A minibinder against the toxin RelE

The target is the addiction module toxin RelE from candidate phyla bacteria, and the sequence used may be a single domain of it. The binder is an 83-residue minibinder.

Target sequence: MNFDTAHDFERDCKRLAKRYRSLEEDIGELKKVLALFPIGNGKHFATLVETDMVKIVKARLFCRYLKGSSLRVIYAYNEEAEHINFIELYFKGDQEMEDETRIKAYLKI

Starting binder: QKRYEKNDVTILYFEDSNGLLRIAVAKSDDGIIEGLDYVGPLDKDSPFGKRALSILEDRIQNPESLKNLVEEFDDLIDEIESQ

Folding the sequences together gives this model.
Amino acid sequence: MNFDTAHDFERDCKRLAKRYRSLEEDIGELKKVLALFPIGNGKHFATLVETDMVKIVKARLFCRYLKGSSLRVIYAYNEEAEHINFIELYFKGDQEMEDETRIKAYLKI
Amino acid sequence: QKRYEKNDVTILYFEDSNGLLRIAVAKSDDGIIEGLDYVGPLDKDSPFGKRALSILEDRIQNPESLKNLVEEFDDLIDEIESQ
């Protein structure tokens, strides 16, 4: 599994890491899970958009310094390429839902 | 990192660099993931950590009911989030 990050995701990580010092480790541990289970239809993994090439997935991310799974990660999974691209990271307390404009920009629509 | 697979259920569990427990449970059908839960970090000596480990142990010892594991972890995760 190959992992990449969008520029906006990197900016999200820098902002949130100032509040949540374990964030880099929590993302690293999530990558271990995603390497084996890149998608799911469970309560904590939801496919938002599906195209012929990619699936856009919203996942809950647990953080050591937060109660429960208060973070959300948006990523694009390309099964044929064995590739995951992280698009957005947000705290649910700051933002009710994902930013659809980032998803549309990624999909070029 | 430890991995258990039986009856279309996969359990991945490990302790992170701080000794905290992290668990992933996947249910598949014909190679397609139908359910996936990820929980952690948890202190394995905490009430939620002990409950998570007890659920895993019970289902591993009773593999005929292993398909219920994702639903049980859904309930556990909901309780953790309500804290």
């Amino acid at each position: 599994m190959n992992f990449d990050t969008a520029h906006d995701f990197e900016r999200d990580c820098k902002r949130l890491a100032k509040r949540y010092r374990s964030l880099e480790e929590d993302i690293g541990e999530l990558k271990k899970v995603l390497a084996l289970f890149p998608i799911g239809n469970g309560k904590h993994f939801a496919t938002l958009v599906e195209t012929d090439m990619v699936k856009i997935v919203k996942a809950r991310l647990f953080c050591r310094y937060l109660k429960g799974s208060s973070l959300r990660v948006i990523y694009a999974y390309n099964e044929e390429a064995e590739h995951i691209n992280f698009i957005e990271l947000y705290f649910k307390g700051d933002q009710e839902m994902e930013d659809e404009t980032r998803i549309k920009a990624y999909l070029k629509i | 990192q430890k991995r258990y697979e039986k009856n279309d259920v996969t359990i991945l569990y490990f302790e992170d660099s701080n000794g905290l427990l992290r668990i992933a449970v996947a249910k598949s059908d014909d190679g397609i993931i139908e359910g996936l839960d990820y929980v952690g970090p948890l202190d394995k000596d905490s009430p939620f950590g002990k409950r998570a480990l007890s659920i895993l142990e019970d289902r591993i010892q009773n593999p005929e009911s292993l398909k219920n594991l994702v639903e049980e972890f859904d309930d556990l995760i909901d309780e953790i989030e309500s804290q």

The site takes in a helical stretch of the target, with acidic E25, D26 and E29 followed by hydrophobic L30, V33 and L36. It continues through the loop from F37 to H44 and on to strand and loop residues including F45, R60, F62, R64 and S69. The binder faces this surface with strands 2 to 4, their loops and helix 2.

Every structure here is a prediction, and every binding outcome is inferred from those predictions, with nothing measured. Each round mutates the parent, meaning the best design so far.

Round 1. L20H is expected to give a weaker binder than the parent. On binder strand 3, L20 rests against the target's R64, and with histidine there the complex has no reliable predicted arrangement. Leucine probably suits the aliphatic stem of the arginine better than a polar ring does.

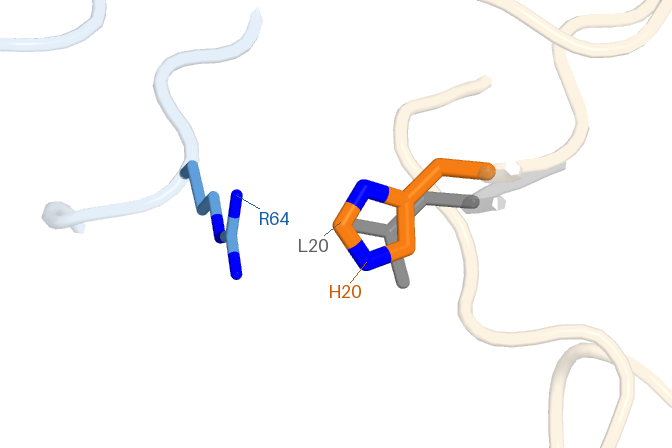
L20H beside target R64, with the old side chain in gray, the new one in orange and target residues in blue. These views use one predicted model apiece and draw its polar contacts as dashes; the discussion ignores those that don't recur across predictions.

Round 2. With P41A, the design is expected to be a weaker binder. The proline sits in a binder loop against the target's F62, C63 and R64, and the alanine variant cannot be placed with confidence. Alanine offers less surface and frees the backbone, and either change could account for the loss.

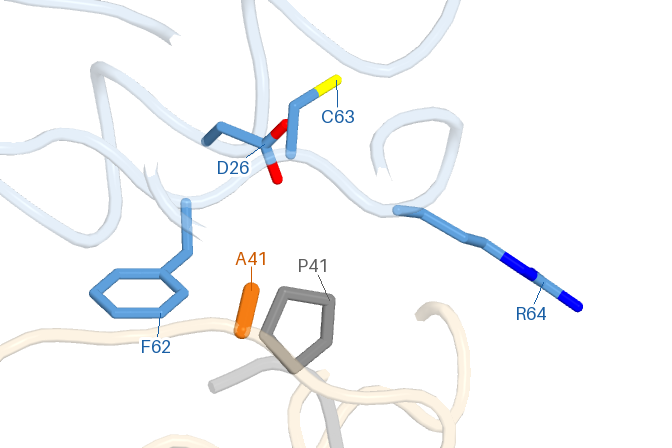
P41A with target D26, F62, C63 and R64.

Round 3. R22Y+I33Q is predicted to bind more weakly. In the parent, R22 on strand 3 forms a salt bridge with the target's D26 and lies against E29, while I33 on strand 4 only grazes the target loop around F37 and I39. The variant's binding mode is uncertain. Removing a positive charge from an acidic patch is a plausible cost, but it cannot be separated from making position 33 polar.

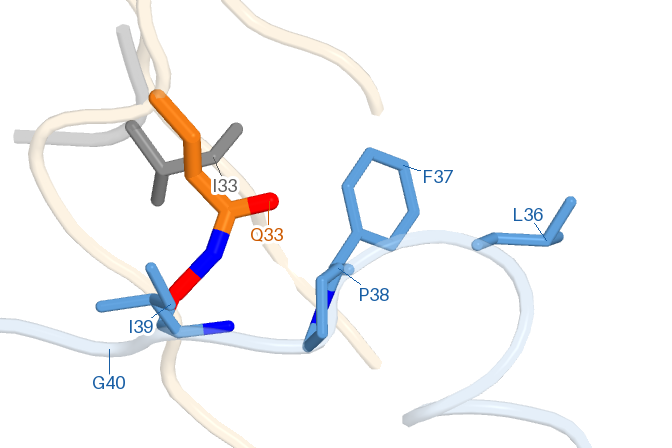
I33Q beside the target stretch from L36 to G40.

Round 4. D74L should make a weaker binder, by prediction. D74, on binder helix 2, touches the target's K43, and no dependable complex emerges with leucine. Although the parent shows no salt bridge here, an aspartate likely suits the neighborhood of a lysine better than a hydrocarbon does.

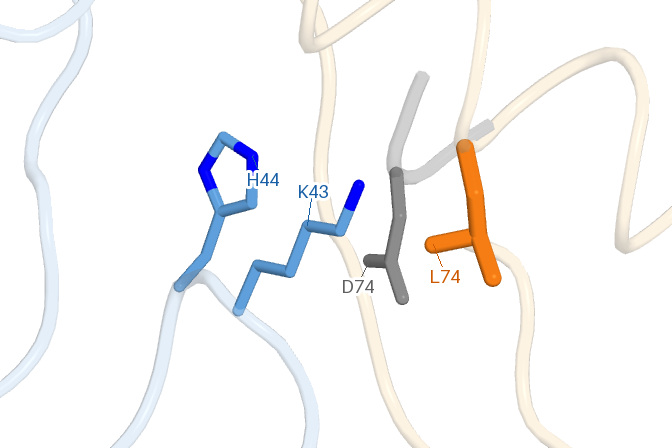
D74L near target K43 and H44.

Round 5. For D16Y, the expectation is a weaker binder. D16 on binder strand 2 contacts the target's E29 and sits close to the like charge of E25, so replacing it might have eased a repulsion. Yet the tyrosine variant has no convincing placement. The ring may be too bulky, but the contacts do not explain the result.

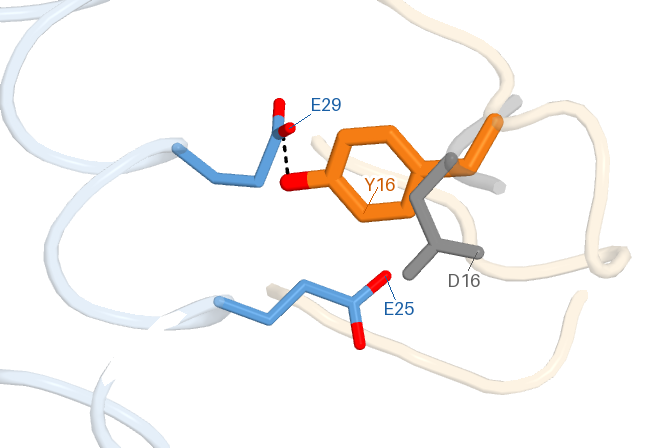
D16Y with target E25 and E29.

Round 6. P41Q+I80N is expected to be a weaker binder. The binder gives up the proline that meets the target's F62, C63 and R64, along with a helix 2 isoleucine that brushes F62 and G68, and its position on the target becomes uncertain. This agrees with the preference for proline in round 2, though I80N may contribute.

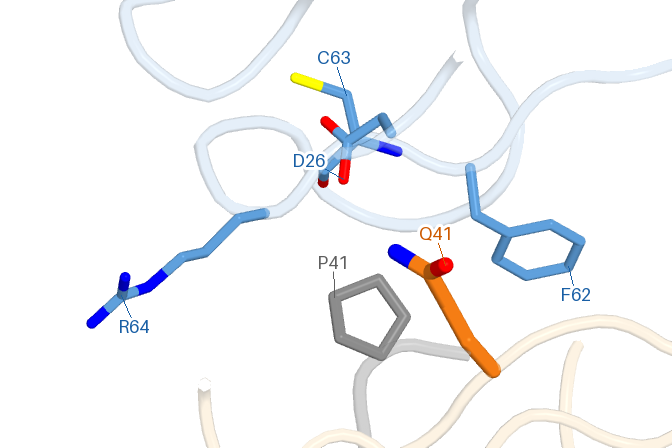
P41Q, laid onto the earlier design's pose, with target D26, F62, C63 and R64.

Round 7. S28F is expected to be a much stronger binder and becomes the parent. The serine on binder strand 3 has no consistent partner, whereas phenylalanine reaches the target's F37, already flanked by binder T10, A26 and L36. Further contacts appear between binder I33 and target I39, binder Y38 and target F45, and binder D74 and target H44. The added ring probably completes a hydrophobic enclosure around F37 and helps seat the wider interface.

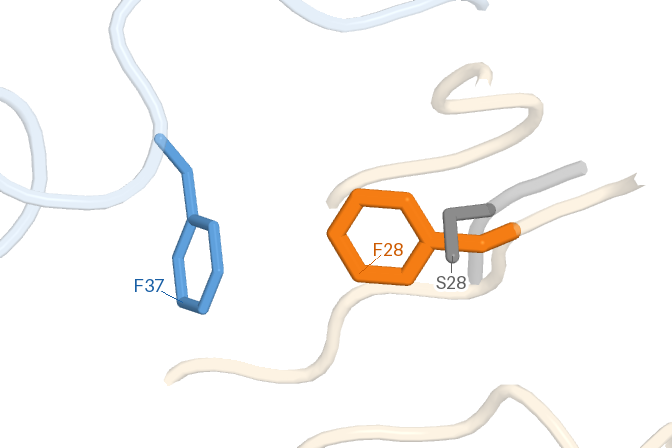
S28F beside target F37.

Round 8. I33V+G35T yields what is expected to be a much weaker binder. On binder strand 4, the shorter valine only skims the target's I39, which isoleucine contacts properly, and position 35 stays at the fringe of the target's N41. Farther away, binder D74 leaves H44, and the salt bridges from binder D78 to target R60 and from binder E81 to target R72 disappear. A change on the strand may therefore disturb how helix 2 sits.

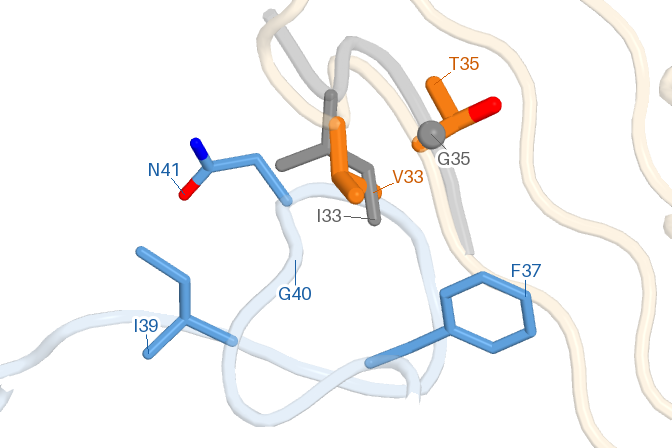
I33V+G35T with target F37, I39, G40 and N41.

Round 9. With E34K+D37Q, the prediction is a weaker binder. Both lie on binder strand 4: position 34 hardly reaches the target's N41 before or after, while Q37 makes fuller contact with the target's H44 than the aspartate does. However, binder D74 loses H44, and binder E81 loses its backbone hydrogen bond to the target's S69. The glutamine may compete for the histidine, or the shift toward positive charge may suit this basic region poorly.

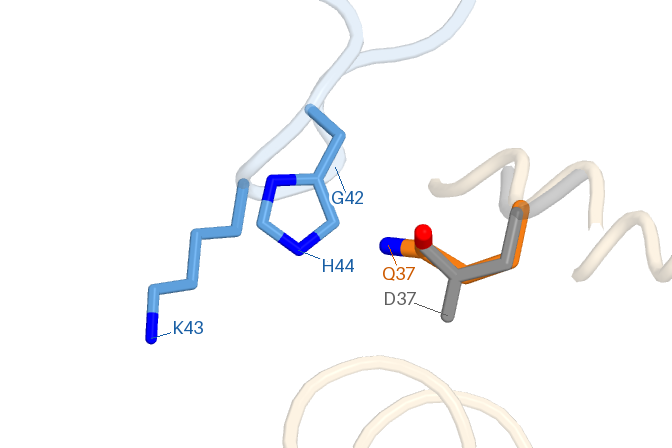
D37Q beside target G42, K43 and H44.

Round 10. Q1M+S17K is expected to make a stronger binder, and both mutations are carried forward. M1 lies against the target's K32, where glutamine has no lasting contact. In a binder loop, K17 trades the serine's hydrogen bond to the target's E25 for side-by-side contact with it, and binder F14 picks up the target's V33. A lysine near an acidic helix makes chemical sense, as does the extra nonpolar surface, but neither mutation is tested alone.

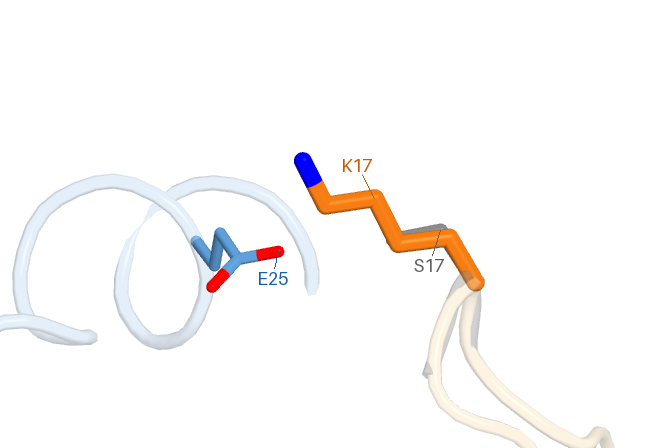
S17K next to target E25.

Round 11. K17I+E81R is expected to be a far weaker binder. The parent's E81, on helix 2, forms salt bridges with the target's R60 and R72, a backbone hydrogen bond with S69 and a hydrogen bond with S70. Arginine would bring a positive charge into that basic site, while K17I removes one from beside the target's E25. No trustworthy complex is predicted, and both charge changes may be responsible.

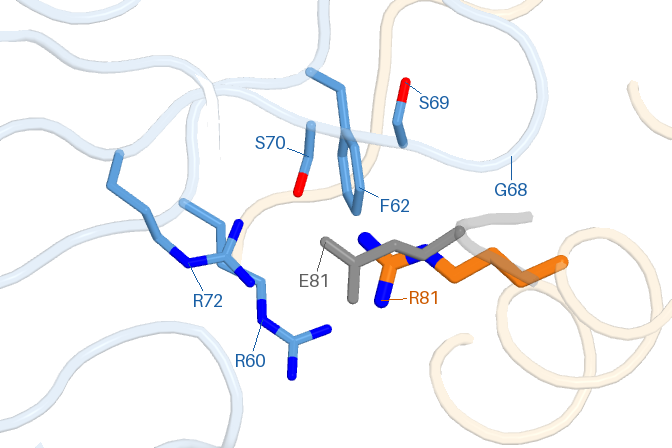
E81R among target R60, F62, G68, S69, S70 and R72.

Round 12. For L20W+D74Q, a much weaker binder is expected. In the parent, L20 leans on the target's R64 and D74 hydrogen-bonds to the target's H44; the variant cannot be positioned reliably. Tryptophan may crowd the first site, and glutamine removes the charge at the second. Both readings fit rounds 1 and 4, though their shares are unknown.

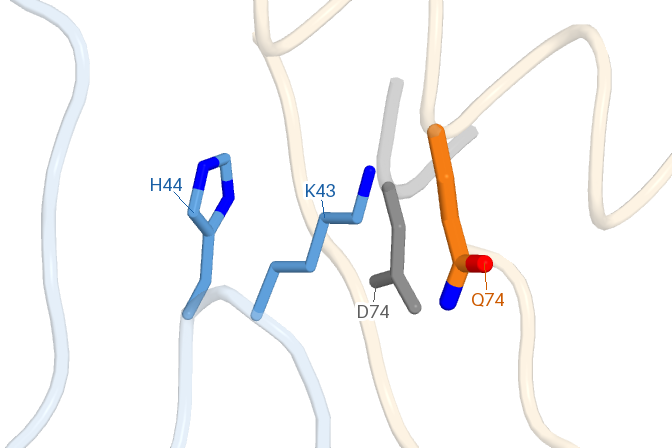
D74Q near target K43 and H44.

Round 13. D78Q+I80S is predicted to be a much weaker binder. On the parent's helix 2, D78 pairs with the target's K43 and R60, and I80 sits against the target's F62. Glutamine cannot form those salt bridges, and serine offers little to an aromatic ring. The variant has no well-defined binding mode, plausibly because the helix loses ionic and hydrophobic support together.

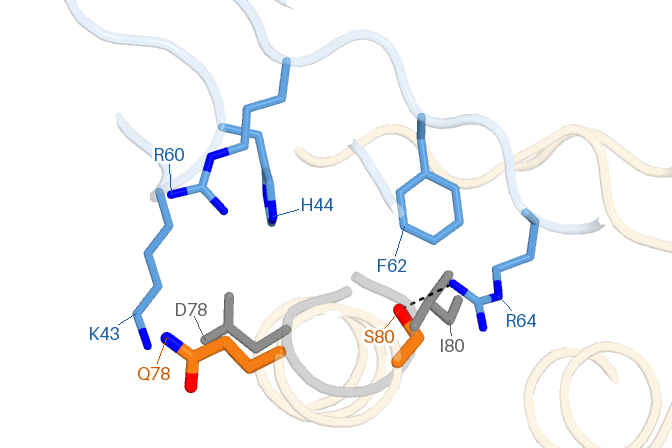
D78Q+I80S with target K43, H44, R60, F62 and R64.

Round 14. F14W+N18D is expected to be a stronger binder and takes over as parent. On binder strand 2, tryptophan keeps the contact with the target's V33 and adds a hydrogen bond to E29, which phenylalanine can only touch. Binder Q83 also gains a backbone hydrogen bond to the target's G68. D18 looks less helpful, since it replaces the loop's hydrogen bond to the target's E25 with a nearby like charge. The contacts make the indole an attractive explanation, but the pair is never separated.

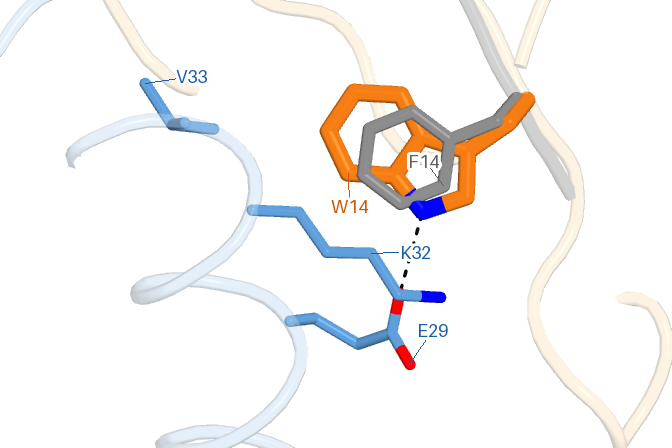
F14W with target E29, K32 and V33.

Round 15. With G35T+Q83H, the design is expected to be a far weaker binder. The terminal histidine loses the backbone bond to the target's G68 and only brushes that loop. T35 remains marginal to the target's N41, but binder I33 shifts from target G40 toward F37. G35T is shared with the large predicted loss in round 8, which suggests that strand 4 needs glycine here, although each time a second mutation accompanies it.

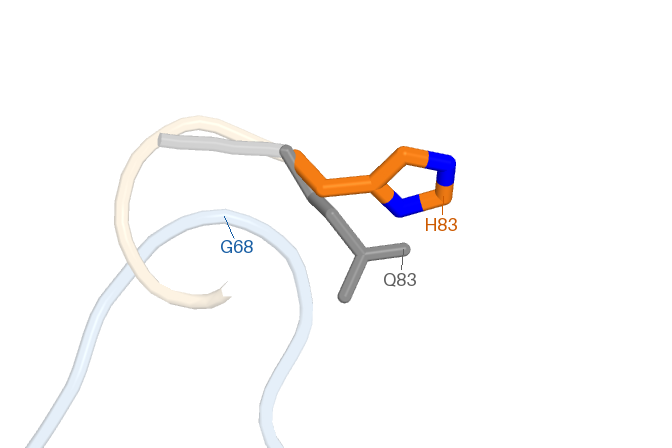
Q83H beside target G68.

Round 16. I33L+Y38F gives an expected weaker binder. On binder strand 4, leucine retains the target's G40 but loses I39. Phenylalanine keeps the tyrosine's contacts with target L30, V33 and F45 and adds E29. Elsewhere, binder D78 gains contact with target K43, while the bond from binder Q83 to target G68 goes. These mixed changes do not settle which mutation is costly.

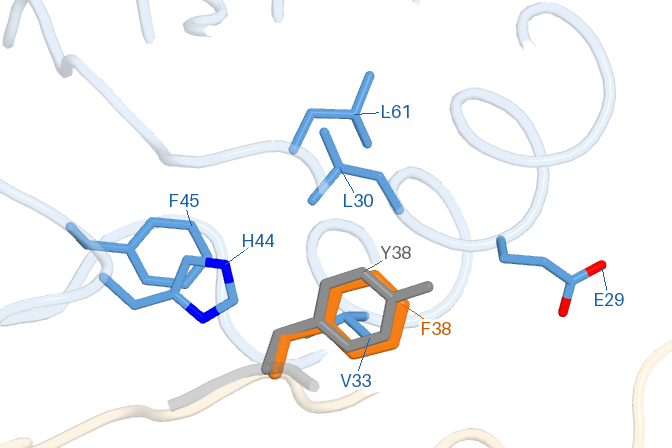
Y38F among target E29, L30, V33, H44, F45 and L61.

Round 17. L36W+E81W is expected to produce a much weaker binder. W36 on binder strand 4 keeps the leucine's partners and also reaches the target's V33 and L34, but binder I33, Y38 and P41 lose target G40, F45 and C63 respectively, as though the ring wedges the surfaces apart. W81 still lies against the target's R60 and F62, without the glutamate's salt bridges or hydrogen bonds. The added bulk apparently cannot make up for the lost fit and charge pairing.

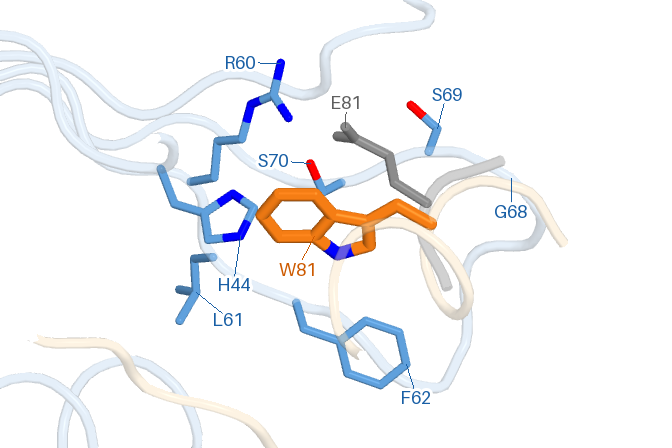
E81W with target H44, R60, L61, F62 and G68 to S70.

Round 18. For L20S+E81Q, the expectation is a far weaker binder. Serine removes most of the surface that binder L20 offers the target's R64, and glutamine keeps the shape of binder E81 without its charge for the target's R60 and R72. The predicted complex is unreliable. This fits a need for the carboxylate, but every replacement at position 20 also accompanies a predicted loss.

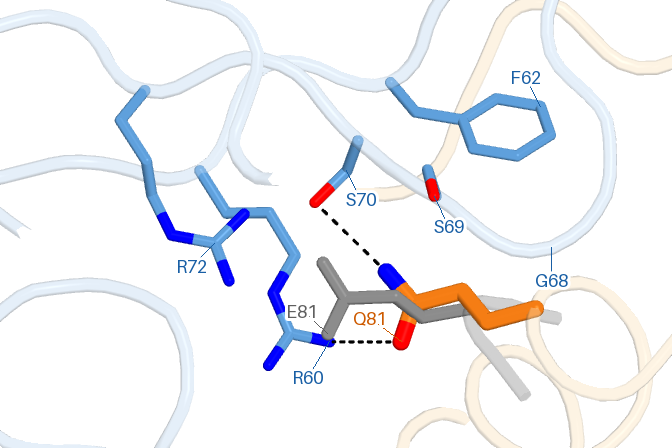
E81Q among target R60, F62, G68, S69, S70 and R72.

The best design is the parent from round 14, carrying Q1M+F14W+S17K+N18D+S28F. It is expected to be a much stronger binder than the starting design, and its interface is predicted with confidence.

Final binder: MKRYEKNDVTILYWEDKDGLLRIAVAKFDDGIIEGLDYVGPLDKDSPFGKRALSILEDRIQNPESLKNLVEEFDDLIDEIESQ

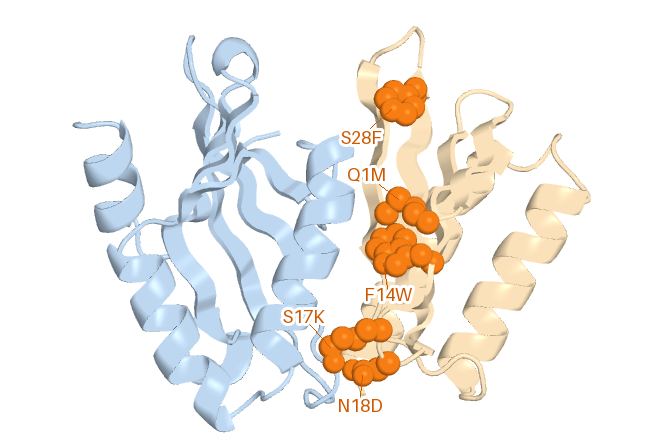
The whole final complex, with the target in pale blue, the binder in pale orange and the side chains that differ from the start as orange spheres.

The predictions favor a hydrophobic center that surrounds the target's F37 and covers V33 and F45. Phenylalanine at binder position 28 is the one gain traced to a single mutation, and it works alongside binder L12, I33, L36 and Y38. Nearby, the models prefer leucine at binder position 20 and proline at 41, both against the target's R64.

On either side, they favor complementary polar groups. Toward the target's acidic helix, the best design presents R22, K17 and the indole of W14, though none is tested alone and binder D16 is preferred to tyrosine despite its charge. Toward the target's K43, H44, R60 and R72, helix 2 does best with acidic D74, D78 and E81, while its I77 and I80 cover the target's F62. The changes to avoid, on these predictions, are neutralizing or reversing those acids, replacing binder L20 or P41, and probably reshaping strand 4 at I33, G35 or L36, even where a larger side chain touches more of the target.